# Antibody variants against a stress-response A/B barrel domain-containing protein

Target sequence (residues named without a prefix): MIQHLCLINFKSELDATTQQKVIDAYNKLPELIPGIKSFKCGMDLQLLEGNYHFGIVAEFENEEAFKAYSVHPAQAEVIFPVVGDLMAGYATAQFAL

Starting Fv (heavy chain H: and light chain L:, each numbered sequentially): VH: QVQLQESGPGLVKPSETLSLTCTVSGFSIKFHLWHWVRQAPGKGLEWLGVIAFDGMSNYNTPFTSRLTISVDTSKNQFSLKLSSVTAADTAVYYCARLVGRYFGHWGQGTLVTVSS VL: EIVLTQSPDFQSVTPKEKVTITCRASQSVGSYLHWYQQKPDQSPKLLIKHASTLESGIPSRFSGSGSGTDFTLTINSLEAEDAATYYCQQGYRALLTFGQGTKLEIK

Predicted structure:
């Protein structure tokens, strides 16, 4: 099992409508991409200073499944059009369980 | 007005590395998926692999040990290297952009011949 | 890996005839099946996307149908310029695949 974490910063503060569009776009991926064992995402709660703005936690059976997810056509279909112009940066980590 | 153009040597010796670059113009390379497809003379289309703008790549199974796809966002280019080539790697090589779930933009293709 | 099998591999055809080309997937691809035309010494050209949607600028004599595993490309009144090789491609999985091709020649 591979855990995948992705943390995203946006160029500016997102209004509630845009926040929901980002959440909805990412939540489409489990329906469109085979091999996702679990998938959760949401806006950061700002409980600590210096946090990223948005988080994704996903689980894959193996490295091959994670690579297929990362370059899946659905990323270009539903994620990049919504998030591309909004994103300032991101950080990721993948670790075994 | 997205344009893709393959470039690189048209002749490569056996056992050496085939190296090609796709130059993207009229469009930013960021936030898209970029592909290499080849076609041996008289044969069908063969998908080689994909790279995202952040460098994550995935390769067709027969090529996982020999193929490297890379991206240079500062030059608006992505590249292919195929090591240890043989005559079987002689083909027209295309770069292409995936739009939704299909290839909407193709380069013109470049023939690479593997010969002594 | 999703294997796409086209039929026939080759067909010699007469202008004005109706031509049917099939593509069968080894597992369901939903509606994520696309058709391309390739003429000698040219890049592939998209004809049909998402099984049945005609690409802009493609003549209405071309049509596509099917879902899941069985798909069809139809040319209702063949023209001489339609002599080419036709490929199906699935976009369901990240590992993309093409059918082996169907070559149409004019008698």
């Amino acid at each position: 099992m591979i855990q995948h974490l992705c943390l995203i910063n946006f160029k500016s503060e997102l209004d509630a409508t845009t926040q929901q569009k980002v959440i909805d776009a990412y939540n489409k991926l489990p329906e469109l991409i085979p091999g996702i064992k679990s998938f959760k995402c949401g806006m950061d709660l700002q409980l600590l200073e210096g946090n990223y703005h948005f988080g994704i936690v996903a689980e894959f059976e193996n490295e091959e499944a994670f690579k297929a997810y990362s370059v899946h056509p659905a990323q270009a279909e539903v994620i990049f059009p919504v998030v591309g112009d909004l994103m300032a940066g991101y950080a990721t980590a993948q670790f075994a369980l | 007005q997205v344009q893709l153009q393959e470039s690189g040597p048209g002749l490569v010796k056996p056992s050496e590395t085939l190296s090609l670059t796709c130059t993207v113009s009229g469009f930013s390379i960021k936030f898209h998926l970029w592909h290499w497809v080849r076609q041996a003379p008289g044969k069908g289309l063969e998908w080689l692999g994909v790279i995202a703008f952040d460098g994550m790549s995935n390769y067709n199974t027969p090529f996982t040990s020999r193929l490297t796809i890379s991206v240079d966002t500062s030059k608006n280019q992505f590249s292919l290297k195929l090591s240890s080539v043989t005559a079987a790697d002689t083909a027209v090589y295309y770069c292409a952009r995936l739009v939704g779930r299909y290839f909407g933009h193709w380069g013109q293709g470049t023939l690479v011949t593997v010969s002594s | 890996e999703i294997v796409l099998t086209q039929s026939p591999d080759f067909q010699s055809v007469t202008p004005k005839e109706k031509v049917t080309i099939t593509c069968r997937a080894s597992q369901s691809v939903g509606s994520y099946l696309h058709w391309y035309q390739q003429k000698p010494d040219q890049s592939p050209k998209l004809l049909i996307k998402h099984a049945s949607t005609l690409e802009s600028g493609i003549p209405s004599r071309f049509s596509g149908s099917g879902s899941g595993t069985d798909f069809t490309l139809t040319i209702n009144s063949l023209e001489a310029e339609d002599a080419a090789t036709y490929y199906c491609q699935q976009g369901y999985r990240a590992l993309l695949t093409f059918g082996q091709g169907t070559k149409l020649e004019i008698k």

All structures and binding effects described here are computed predictions; none has been measured.

## H:Phe31→Ile

With the starting Fv as the template, H:Phe31→Ile is predicted to be strongly deleterious. The phenylalanine, in CDR-H1, lies against Phe80 and Gly84. Isoleucine is also hydrophobic, but it branches near the backbone and may fit this surface poorly. The variant cannot be placed reliably on the target, so that explanation is tentative.

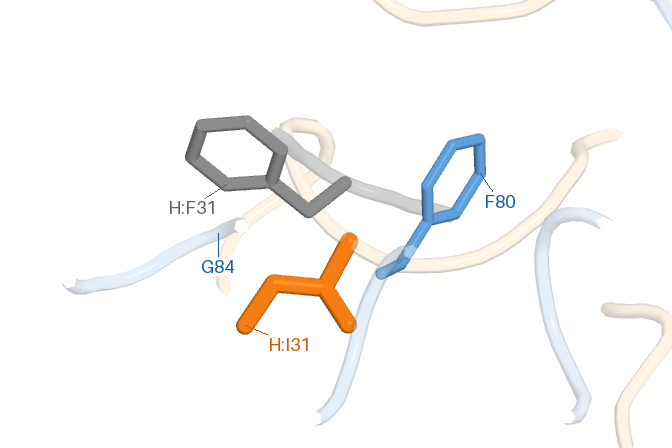
H:Phe31→Ile overlaid on the template's pose near Phe80 and Gly84, with the old side chain gray, the new one orange and target residues blue. The close-ups each come from a single predicted structure, whose polar contacts are dashed; the discussion ignores those that don't recur across predictions.

## H:Val50→Tyr + H:Arg101→Tyr

Introducing these two tyrosines is predicted to be strongly deleterious. In the template, H:Val50 of CDR-H2 touches Val71, while H:Arg101 of CDR-H3 runs along Pro73, Ala74 and Glu77 and forms a salt bridge with the glutamate. The variant has no dependable pose. Crowding and loss of the charge pair are both plausible, but their effects cannot be separated.

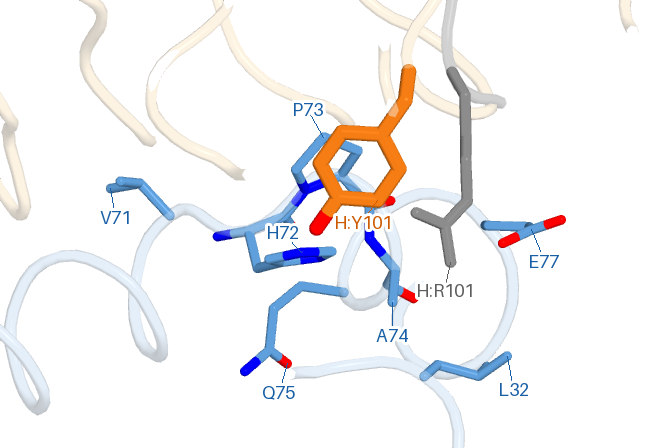
H:Arg101→Tyr overlaid on the template's pose near Pro73, Ala74 and Glu77.

## H:Tyr102→Asn

The prediction for H:Tyr102→Asn is strongly deleterious. This CDR-H3 tyrosine has no consistent target contact, and the variant's placement is uncertain, so contacts do not explain the result. The ring may support the loop from within the antibody.

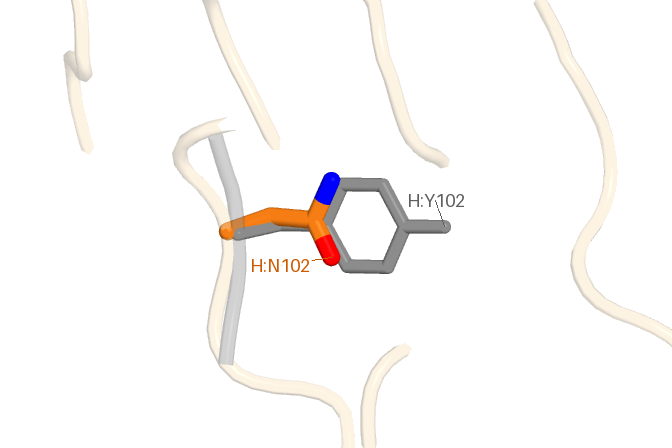
H:Tyr102→Asn overlaid on the template's pose, with no target residue near enough to draw.

## H:His32→Asn + L:Arg93→Ser

Together, these replacements are predicted to be beneficial. In CDR-H1, both H:His32 and H:Asn32 only graze Phe80. In CDR-L3, L:Arg93 rests on Pro34, whereas serine just brushes His72 and Pro73. Removing a long, charged side chain may lower the cost of displacing water, but the contacts show no clear gain and neither replacement can be credited alone. This variant becomes the template.

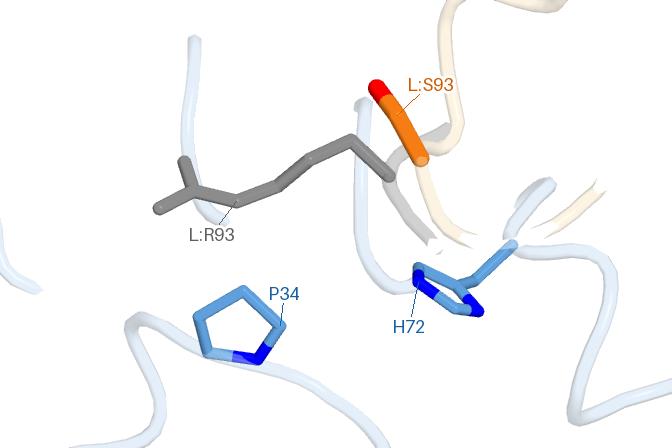
L:Arg93→Ser with Pro34 and His72.

## L:Tyr32→Lys

L:Tyr32→Lys, in CDR-L1, is predicted to be deleterious. Tyrosine makes marginal contact with Leu32 and Glu77, while lysine forms a salt bridge with Glu77. Because the template already pairs that glutamate with H:Arg101, a second positive charge may add too little to repay the loss of the ring.

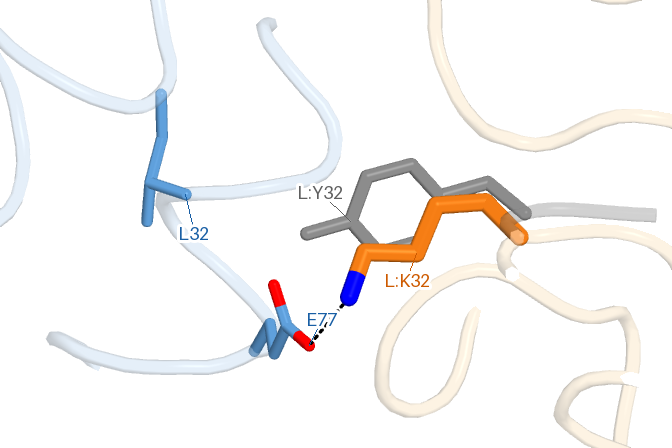
L:Tyr32→Lys with Leu32 and Glu77.

## H:Phe31→Val + H:Arg101→Met

This pair is predicted to be strongly deleterious. H:Phe31 contacts Gly84 and Met87 in the current template, and valine meets Phe80 and Gly84. Methionine preserves the arginine's packing along Pro73, Ala74 and Glu77 but cannot form its salt bridge. New contacts from L:Tyr32 to Leu32 and from L:Leu96 to Pro73 do not compensate. The lost ring, the lost charge or both may be responsible.

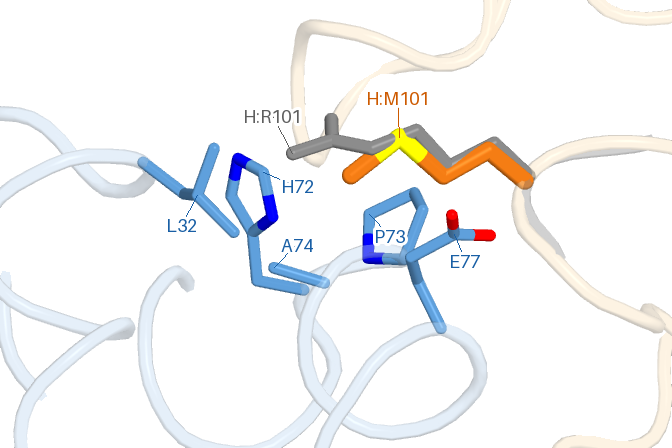
H:Arg101→Met with Pro73, Ala74 and Glu77.

## H:Arg101→His

On its own, H:Arg101→His is predicted to be deleterious. Histidine still reaches Pro73, Ala74 and Glu77, but a hydrogen bond replaces the salt bridge. Since histidine is mostly uncharged at neutral pH, the comparison suggests that charge matters here in addition to packing.

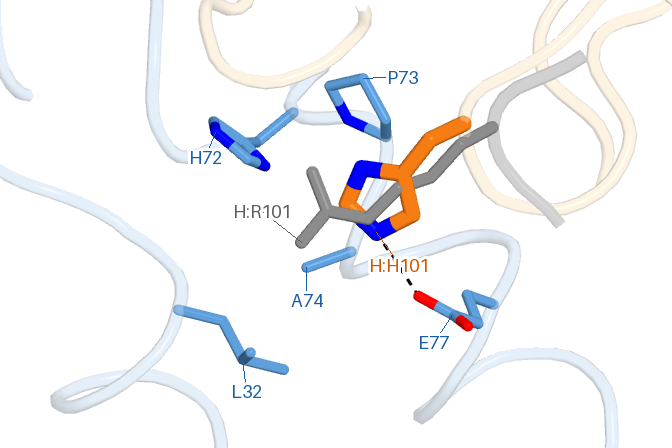
H:Arg101→His with Pro73, Ala74 and Glu77.

## H:Met56→Val

H:Met56→Val, in CDR-H2, is predicted to be beneficial. Methionine spans Phe66, Lys67, Ser70 and Val71 on a target helix, and valine retains the last three. The advantage may come from rigidity: valine covers much the same patch with less conformational freedom to lose on binding. The replacement is carried into the template.

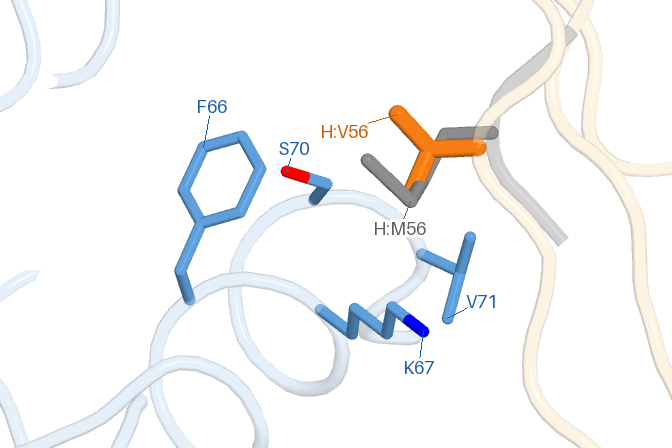
H:Met56→Val with Phe66, Lys67, Ser70 and Val71.

## H:Asn58→Leu + L:Gly91→Ala

A beneficial effect is predicted for this combination. H:Asn58 in CDR-H2 scarcely reaches Ala68 and Val71, whereas leucine settles against both. In CDR-L3, the added methyl group of L:Ala91 turns a glancing contact with Pro73 into packing, although L:Tyr32 loses its contact with Glu77. Both replacements bring nonpolar atoms to nonpolar surface, so either could contribute. Both join the template.

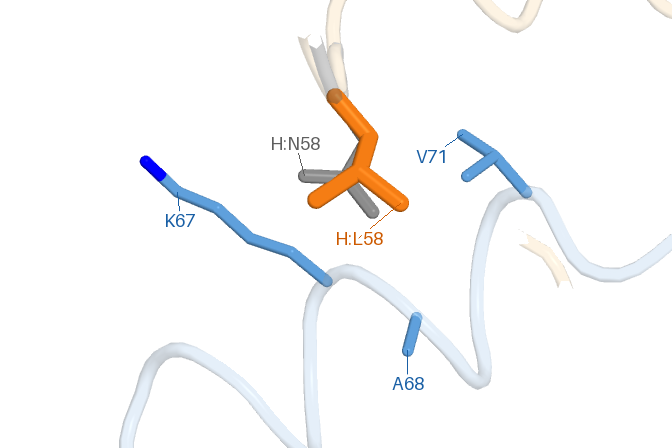
H:Asn58→Leu with Lys67, Ala68 and Val71.

## H:Arg101→Thr + L:Ala94→Gly

Shortening these two residues is predicted to be strongly deleterious. Threonine keeps only Pro73, giving up Ala74 and the salt bridge to Glu77. L:Ala94 in CDR-L3 sits against Ala68 and His72, but glycine merely skims His72. L:Ala91 also loses its packing against Pro73, so the penalty probably reflects a thinner interface at several points.

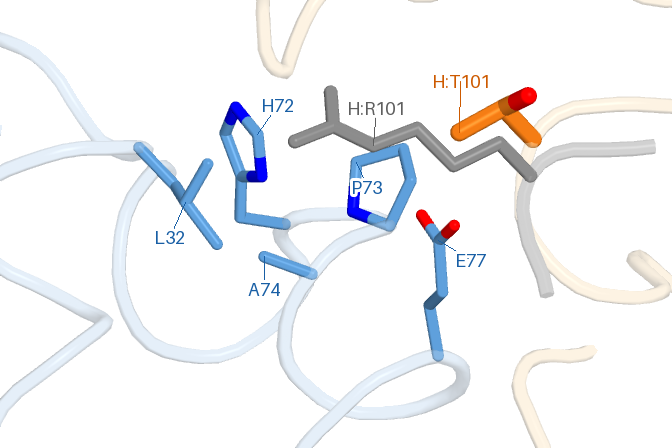
H:Arg101→Thr with Pro73, Ala74 and Glu77.

## H:Val56→Leu + H:Arg101→Asp

The variant with both replacements is predicted to be strongly deleterious. In this template H:Val56 contacts Phe66, Lys67, Ser70 and Val71, and leucine loses the two hydrophobic partners, Phe66 and Val71. Aspartate touches Pro73 and Glu77, putting like charges together where the salt bridge was. Poorer packing and repulsion may both contribute, outweighing a new hydrogen bond from H:Asp54 to Tyr90.

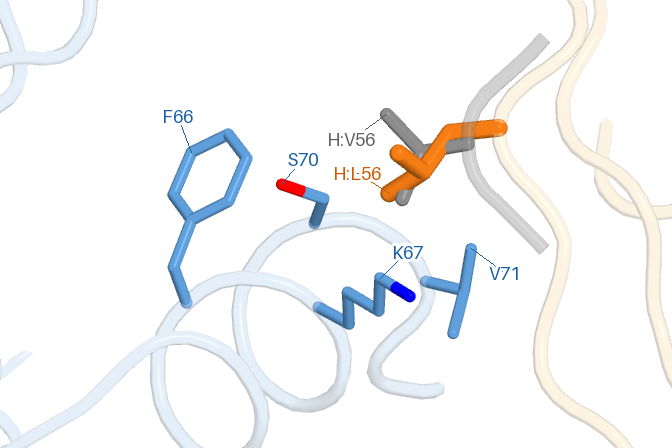
H:Val56→Leu with Phe66, Lys67, Ser70 and Val71.

## H:Arg101→Asn

H:Arg101→Asn is predicted to be deleterious. Asparagine hydrogen-bonds to Glu77 but lacks arginine's salt bridge and its packing along Pro73, Ala74 and Glu77. The contact between H:Asp54 and Tyr90 also disappears. A short, neutral side chain apparently replaces only part of what arginine supplies.

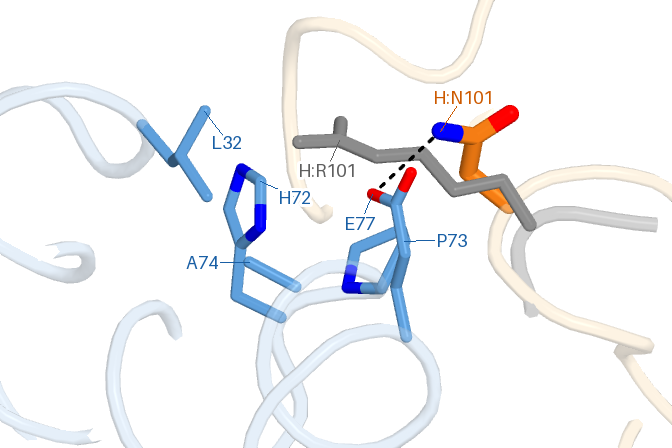
H:Arg101→Asn with Pro73, Ala74 and Glu77.

## H:Arg101→Glu

Reversing the charge with H:Arg101→Glu is predicted to be deleterious. Glutamate keeps contact with Pro73 and Glu77, loses Ala74 and sets one carboxylate near another. Neutral replacements also fare worse than arginine, so the missing salt bridge may matter as much as any added repulsion.

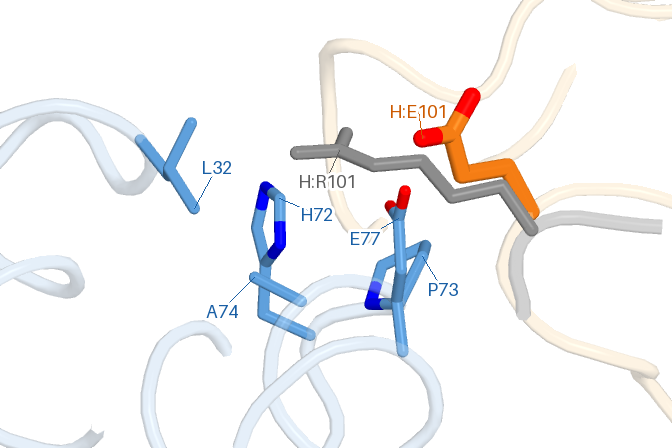
H:Arg101→Glu with Pro73, Ala74 and Glu77.

## H:Leu33→Phe + H:Val56→Met

These replacements are jointly predicted to be deleterious. H:Leu33 in CDR-H1 nestles among Val71, Ala76 and Phe80, and phenylalanine keeps them while adding Gln75. H:Met56 retains Lys67, Ser70 and Val71 but loses Phe66, and H:Asp54 gains a hydrogen bond to Tyr90. The return to methionine, less favored in the earlier comparison, could account for the decline, leaving the phenylalanine's own effect unresolved.

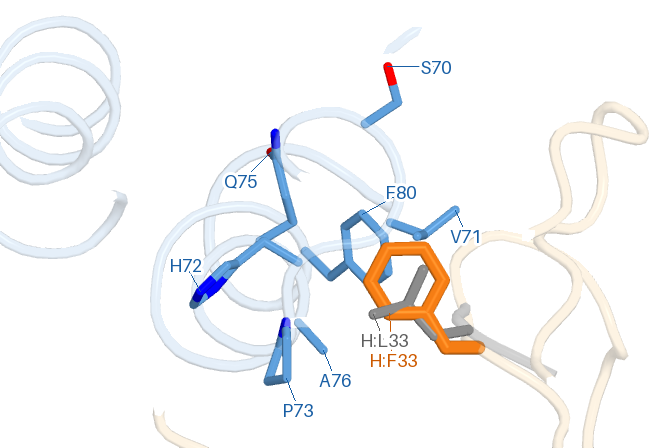
H:Leu33→Phe with Val71, Gln75, Ala76 and Phe80.

## H:Asp54→Asn

H:Asp54→Asn, in CDR-H2, is predicted to be neutral. The two side chains are similar in shape and both lean on Tyr90, suggesting that the negative charge is dispensable. The template keeps aspartate.

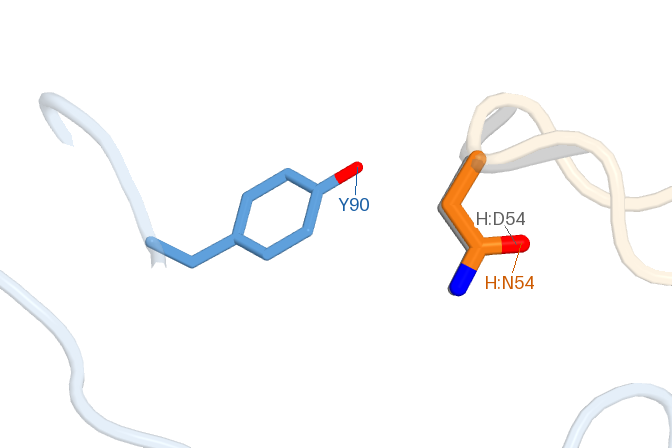
H:Asp54→Asn with Tyr90.

## H:Leu98→Trp

A strongly deleterious effect is predicted for H:Leu98→Trp in CDR-H3. Either side chain contacts Pro73, but with tryptophan present, H:Arg101 no longer does. The bulky indole probably crowds the loop and disturbs the arginine's fit.

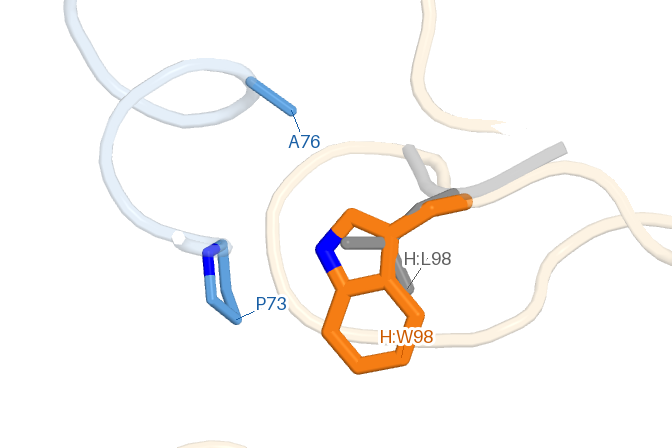
H:Leu98→Trp with Pro73 and Ala76.

## H:Ser57→Leu

H:Ser57→Leu, in CDR-H2, is predicted to be deleterious. Both residues make only faint contact with Lys67 and Val71, so the larger side chain gains no packing. The contacts do not reveal why it does worse.

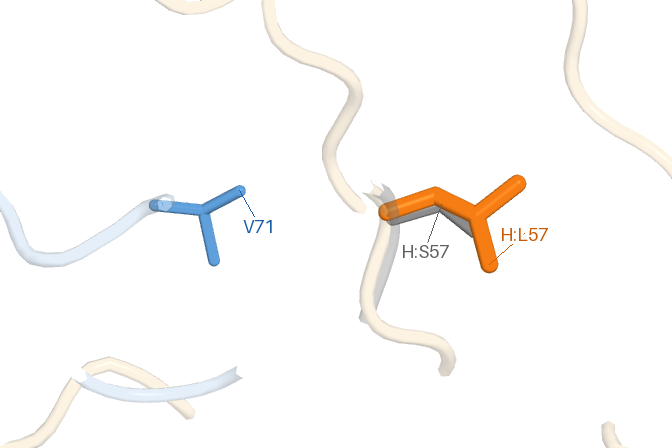
H:Ser57→Leu with Val71.

## H:Phe31→Leu + H:Asp54→Glu

This combination is predicted to be neutral, and the template stays unchanged. Leucine keeps the phenylalanine's contacts with Gly84 and Met87 and adds Phe80. Glutamate, like aspartate, rests on Tyr90, while H:Leu33 loses Ala76. Leucine branches farther from the backbone than isoleucine or valine and may therefore mimic phenylalanine better, though the two replacements could also offset each other.

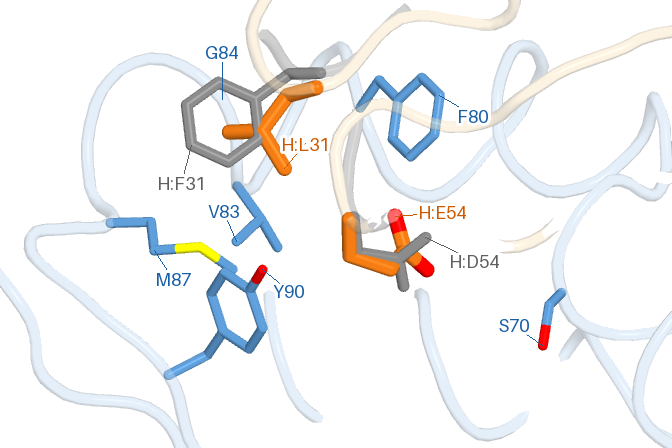
H:Phe31→Leu + H:Asp54→Glu with Phe80, Gly84, Met87 and Tyr90.

## The final design and what the target favors

The best design carries H:His32→Asn + H:Met56→Val + H:Asn58→Leu + L:Gly91→Ala + L:Arg93→Ser. It is predicted to bind far better than the starting Fv, and its interface is modelled with confidence.

Final sequence: VH: QVQLQESGPGLVKPSETLSLTCTVSGFSIKFNLWHWVRQAPGKGLEWLGVIAFDGVSLYNTPFTSRLTISVDTSKNQFSLKLSSVTAADTAVYYCARLVGRYFGHWGQGTLVTVSS VL: EIVLTQSPDFQSVTPKEKVTITCRASQSVGSYLHWYQQKPDQSPKLLIKHASTLESGIPSRFSGSGSGTDFTLTINSLEAEDAATYYCQQAYSALLTFGQGTKLEIK

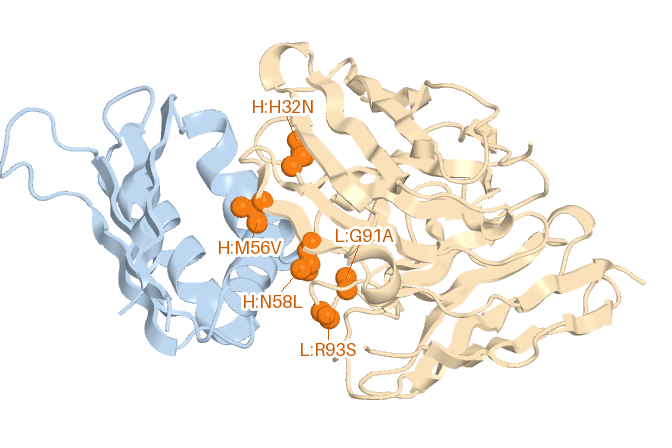
The final complex, with the target pale blue, the binder pale orange and side chains that differ from the start as orange spheres.

The predictions favor a largely nonpolar fit against the target's helices, joined by a salt bridge from H:Arg101 to Glu77. Arginine offers both reach and positive charge, and every variant that replaces it fares worse.

Around Ala68, Val71 and Pro73, the favored side chains are small or medium-sized and aliphatic: H:Leu33, H:Val50, H:Val56, H:Leu58, H:Leu98, L:Ala91 and L:Ala94. Of these, only H:Val56 and H:Leu98 are supported by single replacements. Near Gly84 and Met87, the predictions favor H:Phe31, with leucine a possible alternative. L:Tyr92 adds a backbone hydrogen bond to His72, and H:Phe53 and H:Asp54 meet Tyr90, where asparagine serves about as well as aspartate.

The predictions argue against branching near the backbone at H:31, tryptophan at H:98, neutral or acidic residues at H:101 and lysine at L:32. They also favor keeping H:Ser57 and H:Tyr102, even though these residues make little or no contact with the target.